# Designing a minibinder for a Vitrella brassicaformis SKP1 component POZ domain-containing protein

Target sequence: MIKVQSADGELVEIPLEAARRSNVVKGILEGASDESQITLPIDAHLLNMVFHKYCGHYAGREIPVIKPPLQSTDHIGEVLLLEREVLGTADRQELYQVMKAADCLDLQSLLQLTYAAMACHIRFDQTGPAVALSKRSRLVKL

Starting binder, 76 residues: MFEAFRDYLRDDLGFTPERAEEFIEWIRESSRKHPWFMDYLIERARQLANNPKLPPEKREIYRKLERELIEIRRAQ

The two are predicted to dock like this:
């Protein structure tokens, strides 16, 4: 476990395997002479989503590559399912925050997932009956 | 410039105007670092621009979005 101080001042403990998936954190750990606490400009909630939820889902496994382009309705459904099951983002603004965190941390697999999910959220012209995206300014929770 | 993209961010993603401008700037920086990054958005905009189930005015919005995203990528 490594200790990370968040942007909102909380101490978050992260498994070493999860930390090594971030090229930024990996580089800090490789450059450090001791196992001192590190500070990241990311709120604790986002650190937990990234390092406990996302990385925990893939603990001890290879993370699958999400290839562009999004060729089919089934592929879009697979991406949105991954977002829901792996990340559990409450809304599209939280997805954006996770995406920014993934970019800050240089966590390429998560960046790919969040970008693919953002692209899938471009106008659901075939979304289920509970969601109507045909008009202005409508927030849809996922 | 990028008005179709701003409409996408506000109407489809629910961004405030401030967050939309922040995201556009972030996309410009990220596309320099990660050229593959734009491929997801460009392909999705292209699919919507060619979707016959959408009204013609919506298809045109997505054509403009596709062109703006390609220009962002090309400007890298």
């Amino acid at each position: 476990m490594i200790k990370v101080q968040s942007a909102d001042g909380e101490l978050v403990e992260i498994p070493l395997e999860a930390a090594r998936r971030s090229n930024v954190v990996k580089g800090i750990l490789e450059g450090a002479s001791d196992e001192s606490q590190i500070t990241l400009p990311i709120d604790a909630h986002l650190l937990n989503m990234v390092f406990h939820k996302y990385c925990g889902h893939y603990a001890g496994r290879e993370i699958p590559v999400i290839k562009p382009p999004l060729q089919s309705t089934d592929h879009i459904g697979e991406v949105l399912l991954l977002e829901r099951e792996v990340l559990g983002t409450a809304d599209r603004q939280e997805l954006y925050q996770v995406m920014k965190a993934a970019d800050c941390l240089d966590l390429q697999s998560l960046l790919q997932l969040t970008y693919a999910a953002m692209a899938c959220h471009i106008r659901f012209d075939q979304t289920g009956p509970a969601v109507a995206l045909s008009k202005r300014s409508r927030l849809v929770k996922l | 410039m990028f008005e179709a993209f701003r409409d996408y961010l506000r109407d489809d993603l629910g961004f405030t105007p401030e967050r939309a401008e922040e995201f556009i700037e972030w996309i410009r920086e990220s596309s320099r670092k990660h050229p593959w990054f734009m491929d997801y958005l460009i392909e999705r905009a292209r699919q919507l621009a060619n979707n016959p189930k959408l009204p013609p005015e919506k298809r045109e919005i997505y054509r403009k979005l596709e062109r703006e995203l390609i220009e962002i990528r090309r400007a890298q």

The structures here are computer models, so every effect on binding is a prediction rather than a measurement.

## Helix 1, helix 3 and the loops

Q: Is there any binding benefit from changing the binder's D to E at position 12, W to Q at 36 and N to D at 51?

A: No predicted benefit, and no harm. Binder E12 exchanges hydrogen bonds with target R92 and R123 for one with T127, and rests against target F124. Binder Q36 gives up packing on target L111 but hydrogen-bonds to Q112, while position 51 makes no lasting contact either way. The trades may cancel, and the starting design remains the incumbent.

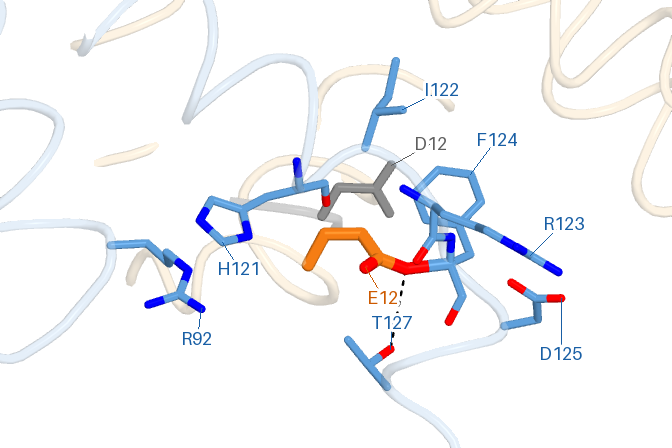
D to E at binder position 12 near target R92, R123, F124 and T127, with the old side chain gray, the new one orange and target residues blue. Throughout, dashed lines are the polar contacts of just the one model drawn; the text follows the consensus of the predictions, so the two can differ.

Q: Do F to H at position 15, R to A at 44 and K to I at 58 bring about stronger binding than the incumbent's?

A: No, predicted binding weakens, and the edits are dropped. In the incumbent, binder F15 lies against target Y96, and binder R44 reaches target I76, A119 and I122. Alanine is too short to do the same, but the mutant has no reliable pose in which to check that explanation.

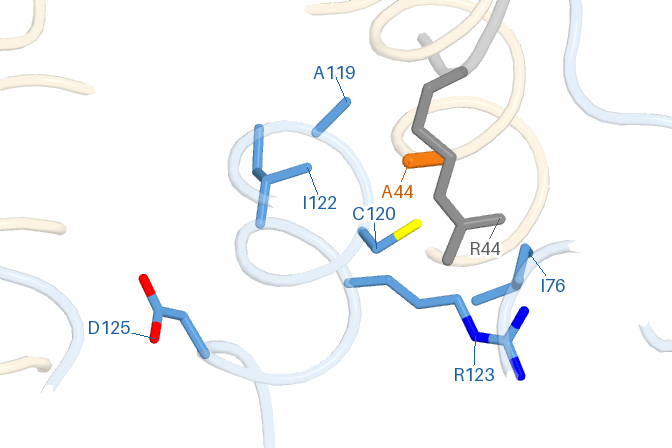
R to A at binder position 44, with target I76, A119 and I122.

Q: Would a mutant with D to S at position 12 and Y to F at 40 be preferred for engaging the target?

A: Yes, it is predicted to bind far better and becomes the incumbent. The pose shifts. Binder S12 keeps the backbone hydrogen bond to target R92, trades the one to R123 for one to H121, and touches F124. Without its hydroxyl, binder F40 loses a hydrogen bond to the target I66 backbone, yet keeps its packing and adds target L70. A plain ring may suit this largely nonpolar pocket, although the two edits share the credit.

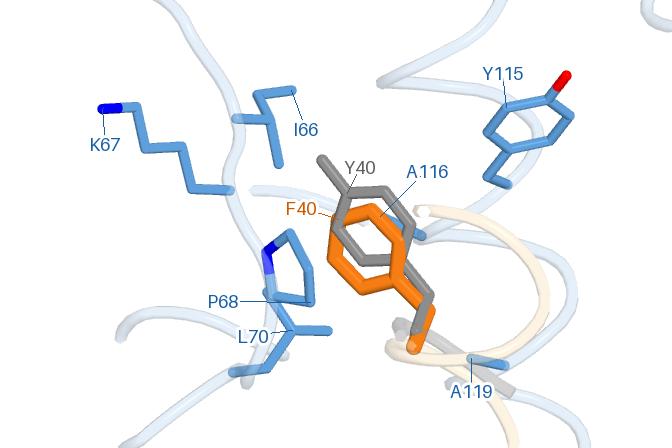
Y to F at binder position 40, with target I66, P68, L70, Y115 and A116.

Q: Are F to M at position 15 and W to E at 36 deleterious, neutral or advantageous?

A: Deleterious, by prediction, so neither is kept. Binder M15 still meets target Y96 but no longer Q93. Binder W36 spreads across target V65, K67, P68 and Q112, whereas glutamate touches only Y115. Losing broad aromatic surfaces plausibly explains the decline.

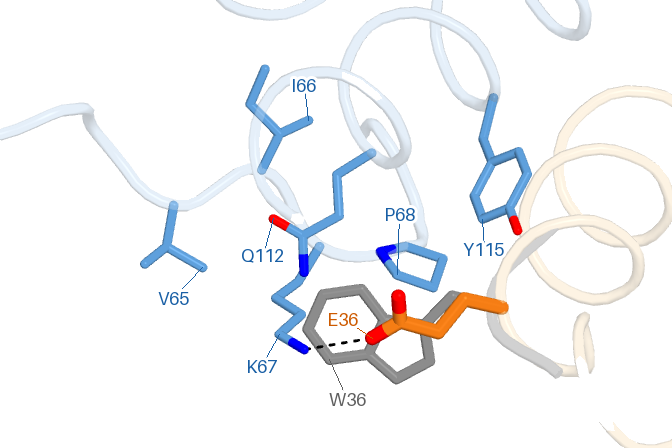
W to E at binder position 36, with target V65, K67, P68, Q112 and Y115.

Q: What consequence do H to Y at position 34, L to Y at 41 and Q to Y at 47 have?

A: Modelled binding becomes far weaker, and the incumbent stays. Its H34 hydrogen-bonds to target Y115, its L41 fits against target A119 and I122, and its Q47 bonds to the target L70 backbone. Tyrosines may crowd these sites, but no dependable pose emerges to show it.

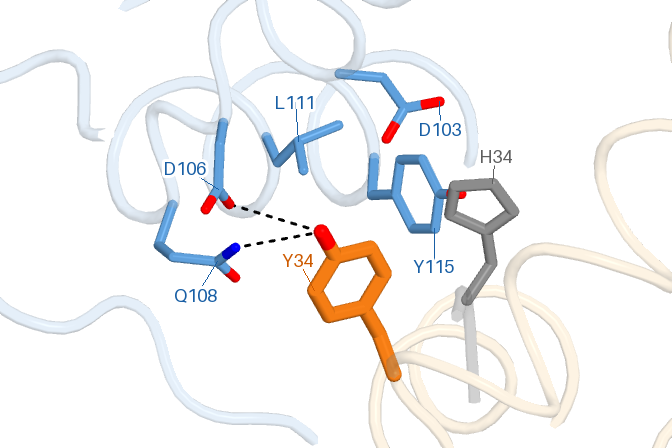
H to Y at binder position 34, with target D103, L111 and Y115.

Q: Suppose I introduce S to N at position 12, G to Y at 14 and F to Y at 40. What happens?

A: Predicted binding falls sharply, and the mutant is discarded. Binder N12 still bonds to target R92, and binder Y14 adds contact with it. In the shifted pose, however, binder Y40 leaves the pocket and touches only target P69. Tyrosine occupies that pocket in the starting design, so its hydroxyl alone is an incomplete explanation.

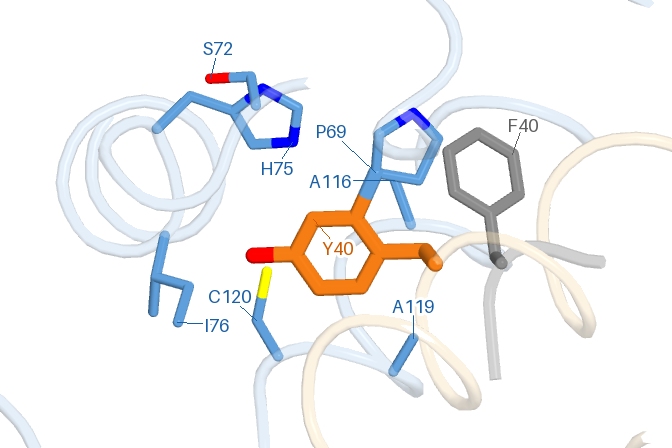
F to Y at binder position 40, with target P69, I76 and A116.

## Helices 3 and 4 and their neighbors

Q: Is any benefit expected from R to Q at position 44 and K to R at 58?

A: None; the pair is a predicted liability and is not kept. Binder Q44 retains packing on target A119 and I122 and adds hydrogen bonds to L70 and R123, while binder R58 finds no stable partner. Elsewhere, binder F15, W26 and F37 each lose some packing. The contacts offer no clear cause, and extra hydrogen bonds evidently guarantee nothing.

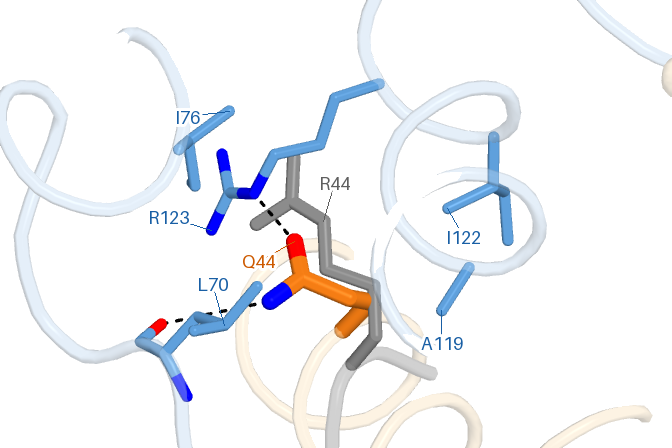
R to Q at binder position 44, with target L70, A119, I122 and R123.

Q: Do L to F at position 41, R to W at 44 and Q to F at 47 strengthen binding?

A: No, computed binding weakens greatly, leaving the incumbent in place. These positions line the face of binder helix 3 that meets target A119, I122 and L70. Large rings may not fit there, and phenylalanine cannot replace the side-chain hydrogen bond of binder Q47. With no trustworthy pose, this remains an inference.

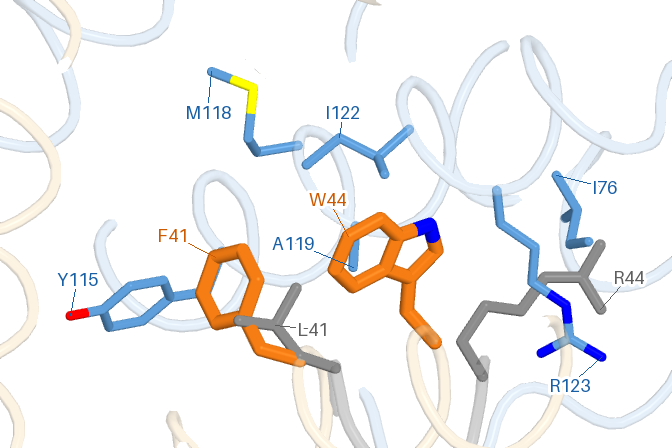
R to W at binder position 44 and L to F at 41, with target M118, A119 and I122.

Q: Would R to V at position 19, F to I at 40 and I to F at 61 be preferred over the incumbent?

A: No, the incumbent is predicted to bind far better and stays. Binder V19 still touches target Y96, and binder F61 has no lasting contact. Binder I40 holds only target P68 and L70, losing I66, K67, Y115 and A116, and the shifted pose breaks binder S12's hydrogen bonds. The pocket seems to need a ring's reach as well as nonpolar character.

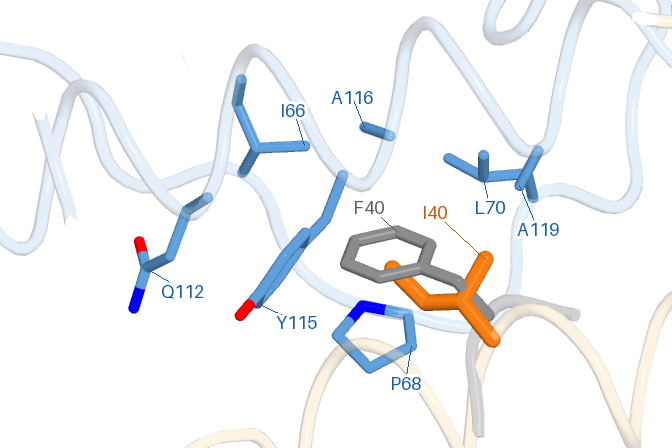
F to I at binder position 40, with target I66, P68, L70 and Y115.

Q: Are Q to M at position 47, K to N at 58 and Y to E at 62 harmful or helpful?

A: Very harmful in the model, so they are dropped. Binder M47 replaces its hydrogen bond to target L70 with packing on L70, S72 and I76, and binder N58 meets target F124. Binder E62 loses the tyrosine's hold on target I122, R123 and F124, perhaps because a carboxylate covers nonpolar surface poorly. As the pose shifts, binder W36 also leaves target V65, K67 and P68.

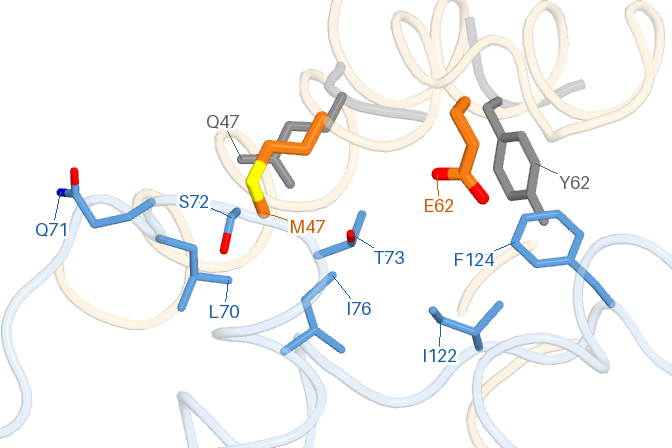
Q to M at binder position 47 and Y to E at 62, with target L70, I76, I122 and F124.

Q: What follows from W to E at position 36, E to D at 43 and Y to F at 62?

A: Predicted binding becomes much weaker, and nothing carries forward. Binder E36 hydrogen-bonds to target Q112 but abandons V65, K67 and P68. Binder D43 gains a bond to the target L70 backbone, while binder F62 keeps only target I122. The pose moves, costing binder S12 its hydrogen bonds. Both mutants carrying E36 fare poorly, though neither isolates it.

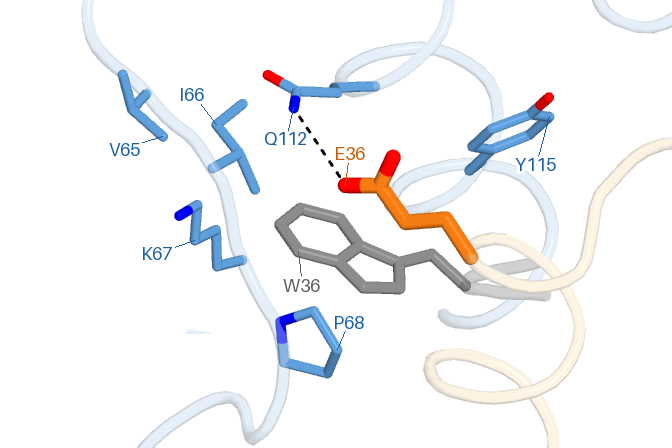
W to E at binder position 36, with target V65, P68, Q112 and Y115.

## Helices 1 and 2 and the flanking contacts

Q: If I introduce K to R at position 33, H to V at 34 and K to L at 58, what happens?

A: Binding is expected to drop steeply, so the incumbent holds. Binder R33 gains a salt bridge with target D103, and binder L58 meets target P129. Binder V34 packs on target Q112 and Y115 but cannot make histidine's hydrogen bond to Y115. The pose shifts and binder S12, G14 and F15 lose contacts, which may outweigh the local gains.

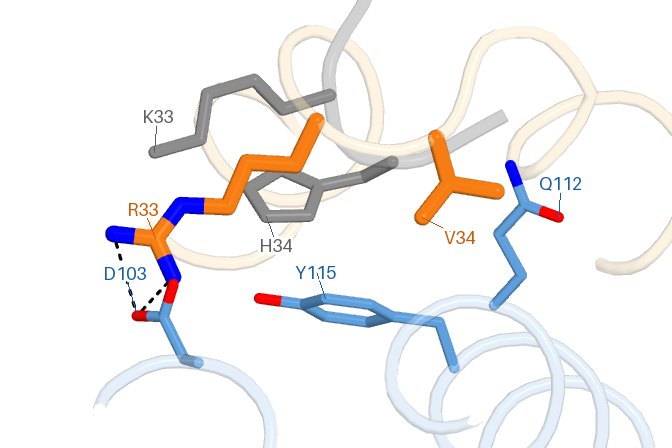
H to V at binder position 34 and K to R at 33, with target D103, Q112 and Y115 and the old binder overlaid on the new pose.

Q: Is there any benefit from D to N at position 11, G to S at 14 and K to M at 58?

A: None. They are a large predicted liability and are discarded. Position 11 stays out of steady contact, binder S14 keeps the backbone bond to target Q93, and binder M58 gains target F124 and D125. Binder F15 and F37 lose a little packing, but the contacts do not explain so large a fall. Replacing glycine might strain the loop.

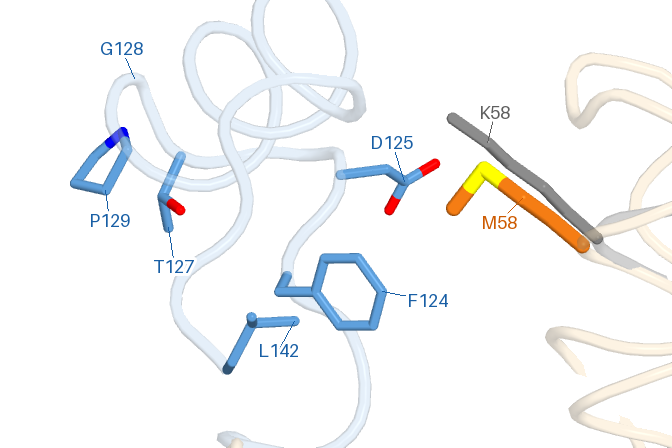
K to M at binder position 58, with target F124, D125 and P129.

Q: Do L to F at position 13, F to V at 23 and W to F at 26 give stronger binding?

A: Yes, stronger binding is predicted, and this mutant becomes the incumbent. Binder F13 adds target L95 and M118 to the leucine's R92 and H121, and its backbone bonds to target Q93. The smaller binder V23 gives up target M99 and M118, keeping Y96, while binder F26 spans target Y96, M99, K100 and D103. The edits may work together, with the ring at 13 taking over surface vacated at 23.

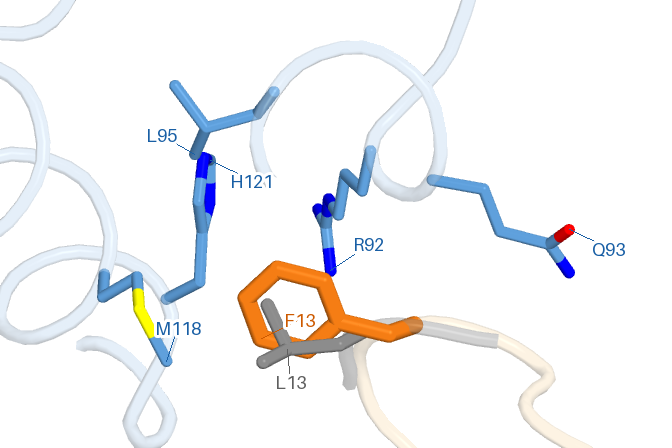
L to F at binder position 13, with target R92, L95, M118 and H121.

Q: Would the mutant with Y to F at position 8, K to R at 33 and L to V at 54 be preferred?

A: Yes, it binds better in the model and takes over as incumbent. Binder F8 loses a hydrogen bond to the target M118 backbone but packs on H121 as well as M118 and I122. Binder R33 preserves the lysine's salt bridge with target D103, and binder V54 and P55 now reach target F124. Better nonpolar coverage is a plausible reason, though no edit is tested alone.

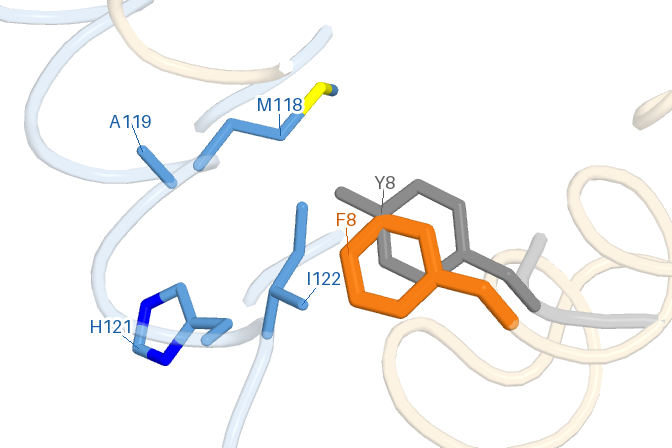
Y to F at binder position 8, with target M118, H121 and I122.

Q: Are F to M at position 15, K to A at 53 and L to M at 65 advantageous or deleterious?

A: They are predicted to be strongly deleterious and are rejected. The pose shifts, and binder M15 loses target Q93 and Y96. Binder A53 gives up only glancing contacts, while binder M65 moves from target I122 to F124. This second decline involving M15 suggests that a flexible chain substitutes poorly for the ring.

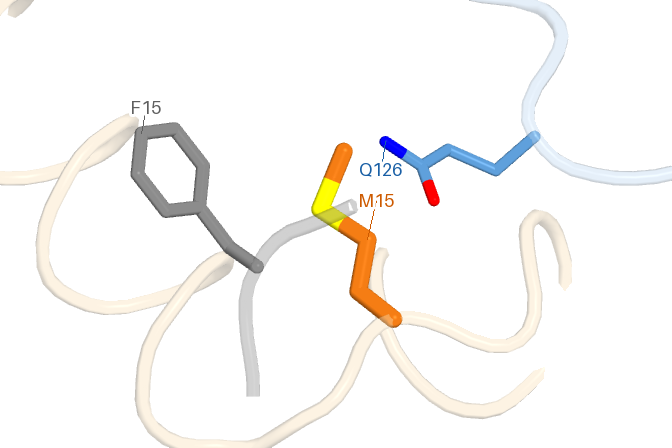
F to M at binder position 15, with target Q126 and the old binder overlaid on the new pose.

Q: What consequence do R to Q at position 19, S to V at 30 and F to L at 37 have?

A: Predicted binding becomes stronger, making this the new incumbent. Binder V30 replaces serine's hydrogen bonds to target D103 and Y115 with packing on both. Binder L37 keeps the ring's partners, target L111, Q112 and Y115, and position 19 only grazes the target before and after. A snugger nonpolar fit around target Y115 may help, but the contacts do not settle the cause.

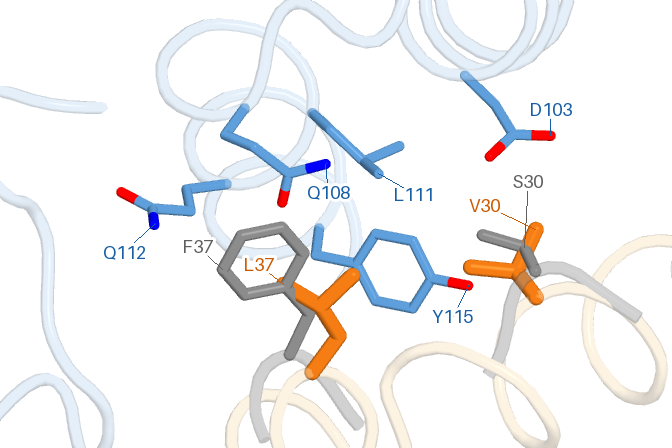
F to L at binder position 37 and S to V at 30, with target D103, L111, Q112 and Y115.

## The rim around target I122 and R123

Q: Say I introduce A to E at position 45, K to E at 58 and L to N at 65. What happens?

A: Computed binding decreases, and the incumbent is retained. Binder E58 trades packing on target F124 for a salt bridge with R123. Binder E45 meets target I122, but binder N65 loses it. The pose shifts, breaking backbone bonds from binder S12 and F13. Polar groups may be poor partners for that isoleucine.

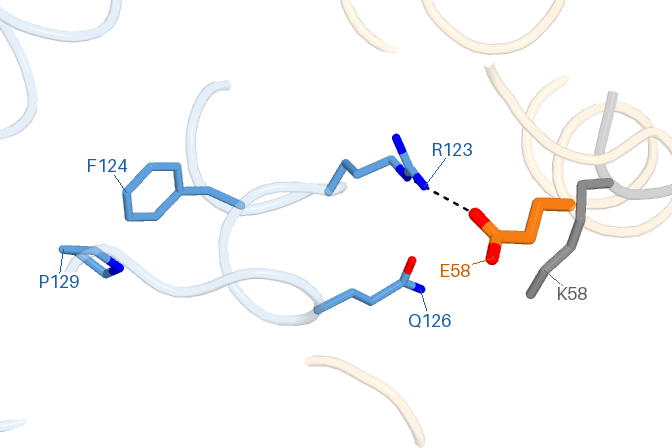
K to E at binder position 58, with target R123 and F124.

Q: Is any benefit expected from R to Q at position 44 and K to E at 58?

A: Neither benefit nor harm is predicted, so the incumbent stays. Binder Q44 loses the hydrogen bond to the target I122 backbone but still packs on A119 and I122, adding R123. Binder E58 leaves target F124 and only brushes S134. Both edits appear tolerable here, hinting that the previous decline owes more to positions 45 or 65.

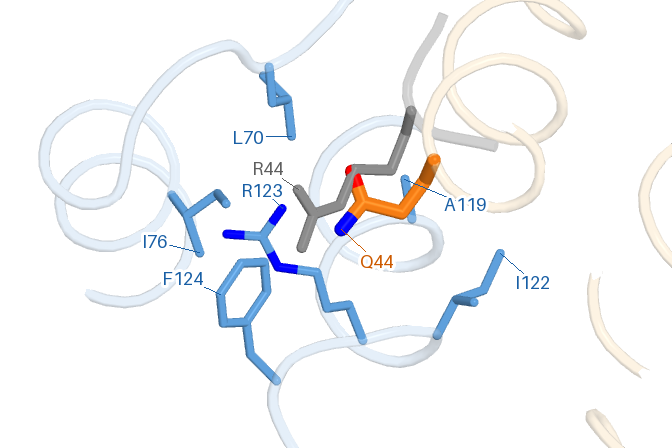
R to Q at binder position 44, with target A119, I122 and R123.

## What this target wants from a binder

The best design overall has a confidently modelled interface and is predicted to bind far better than the start: MFEAFRDFLRDSFGFTPEQAEEVIEFIREVSRRHPWLMDFLIERARQLANNPKVPPEKREIYRKLERELIEIRRAQ

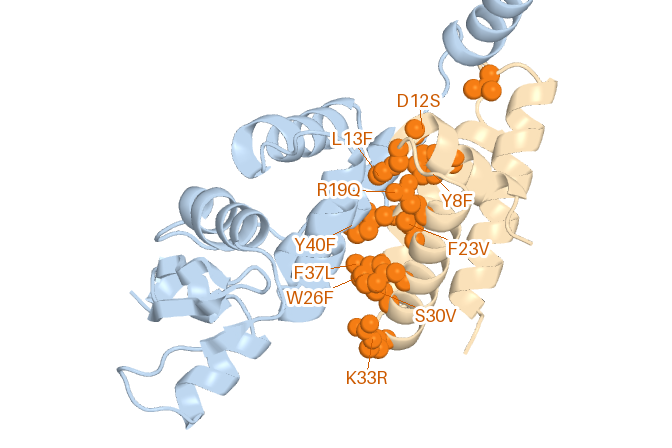
The final complex, with the target pale blue, the binder pale orange and side chains that differ from the start as orange spheres.

Because the edits come in groups, preferences at single positions are inferences. The predictions favor phenylalanine at binder position 40, in the pocket lined by target I66, P68, L70, Y115 and A116. They also favor it at binder positions 8 and 13, against target M118 and H121, and at 15 and 26, against target Y96. Compact nonpolar side chains suit binder positions 23, 30, 37, 41 and 54, while binder L48, Y62 and L65 cover target I122.

The favored polar contacts include binder E22 with target K100, binder R33 with target D103, and binder Q47 with the target L70 backbone. Binder S12, F13 and G14 use their backbones to hold target R92 and Q93. Binder position 44 needs enough length to reach target A119 and I122, probably as arginine or glutamine.

The predictions argue against crowding binder positions 41, 44 and 47 with rings, replacing the rings at 15 and 40 with aliphatic chains, or putting glutamate at 36 or 62. They also disfavor replacing binder G14, and they seldom reward a new hydrogen bond or salt bridge that comes at the cost of established packing.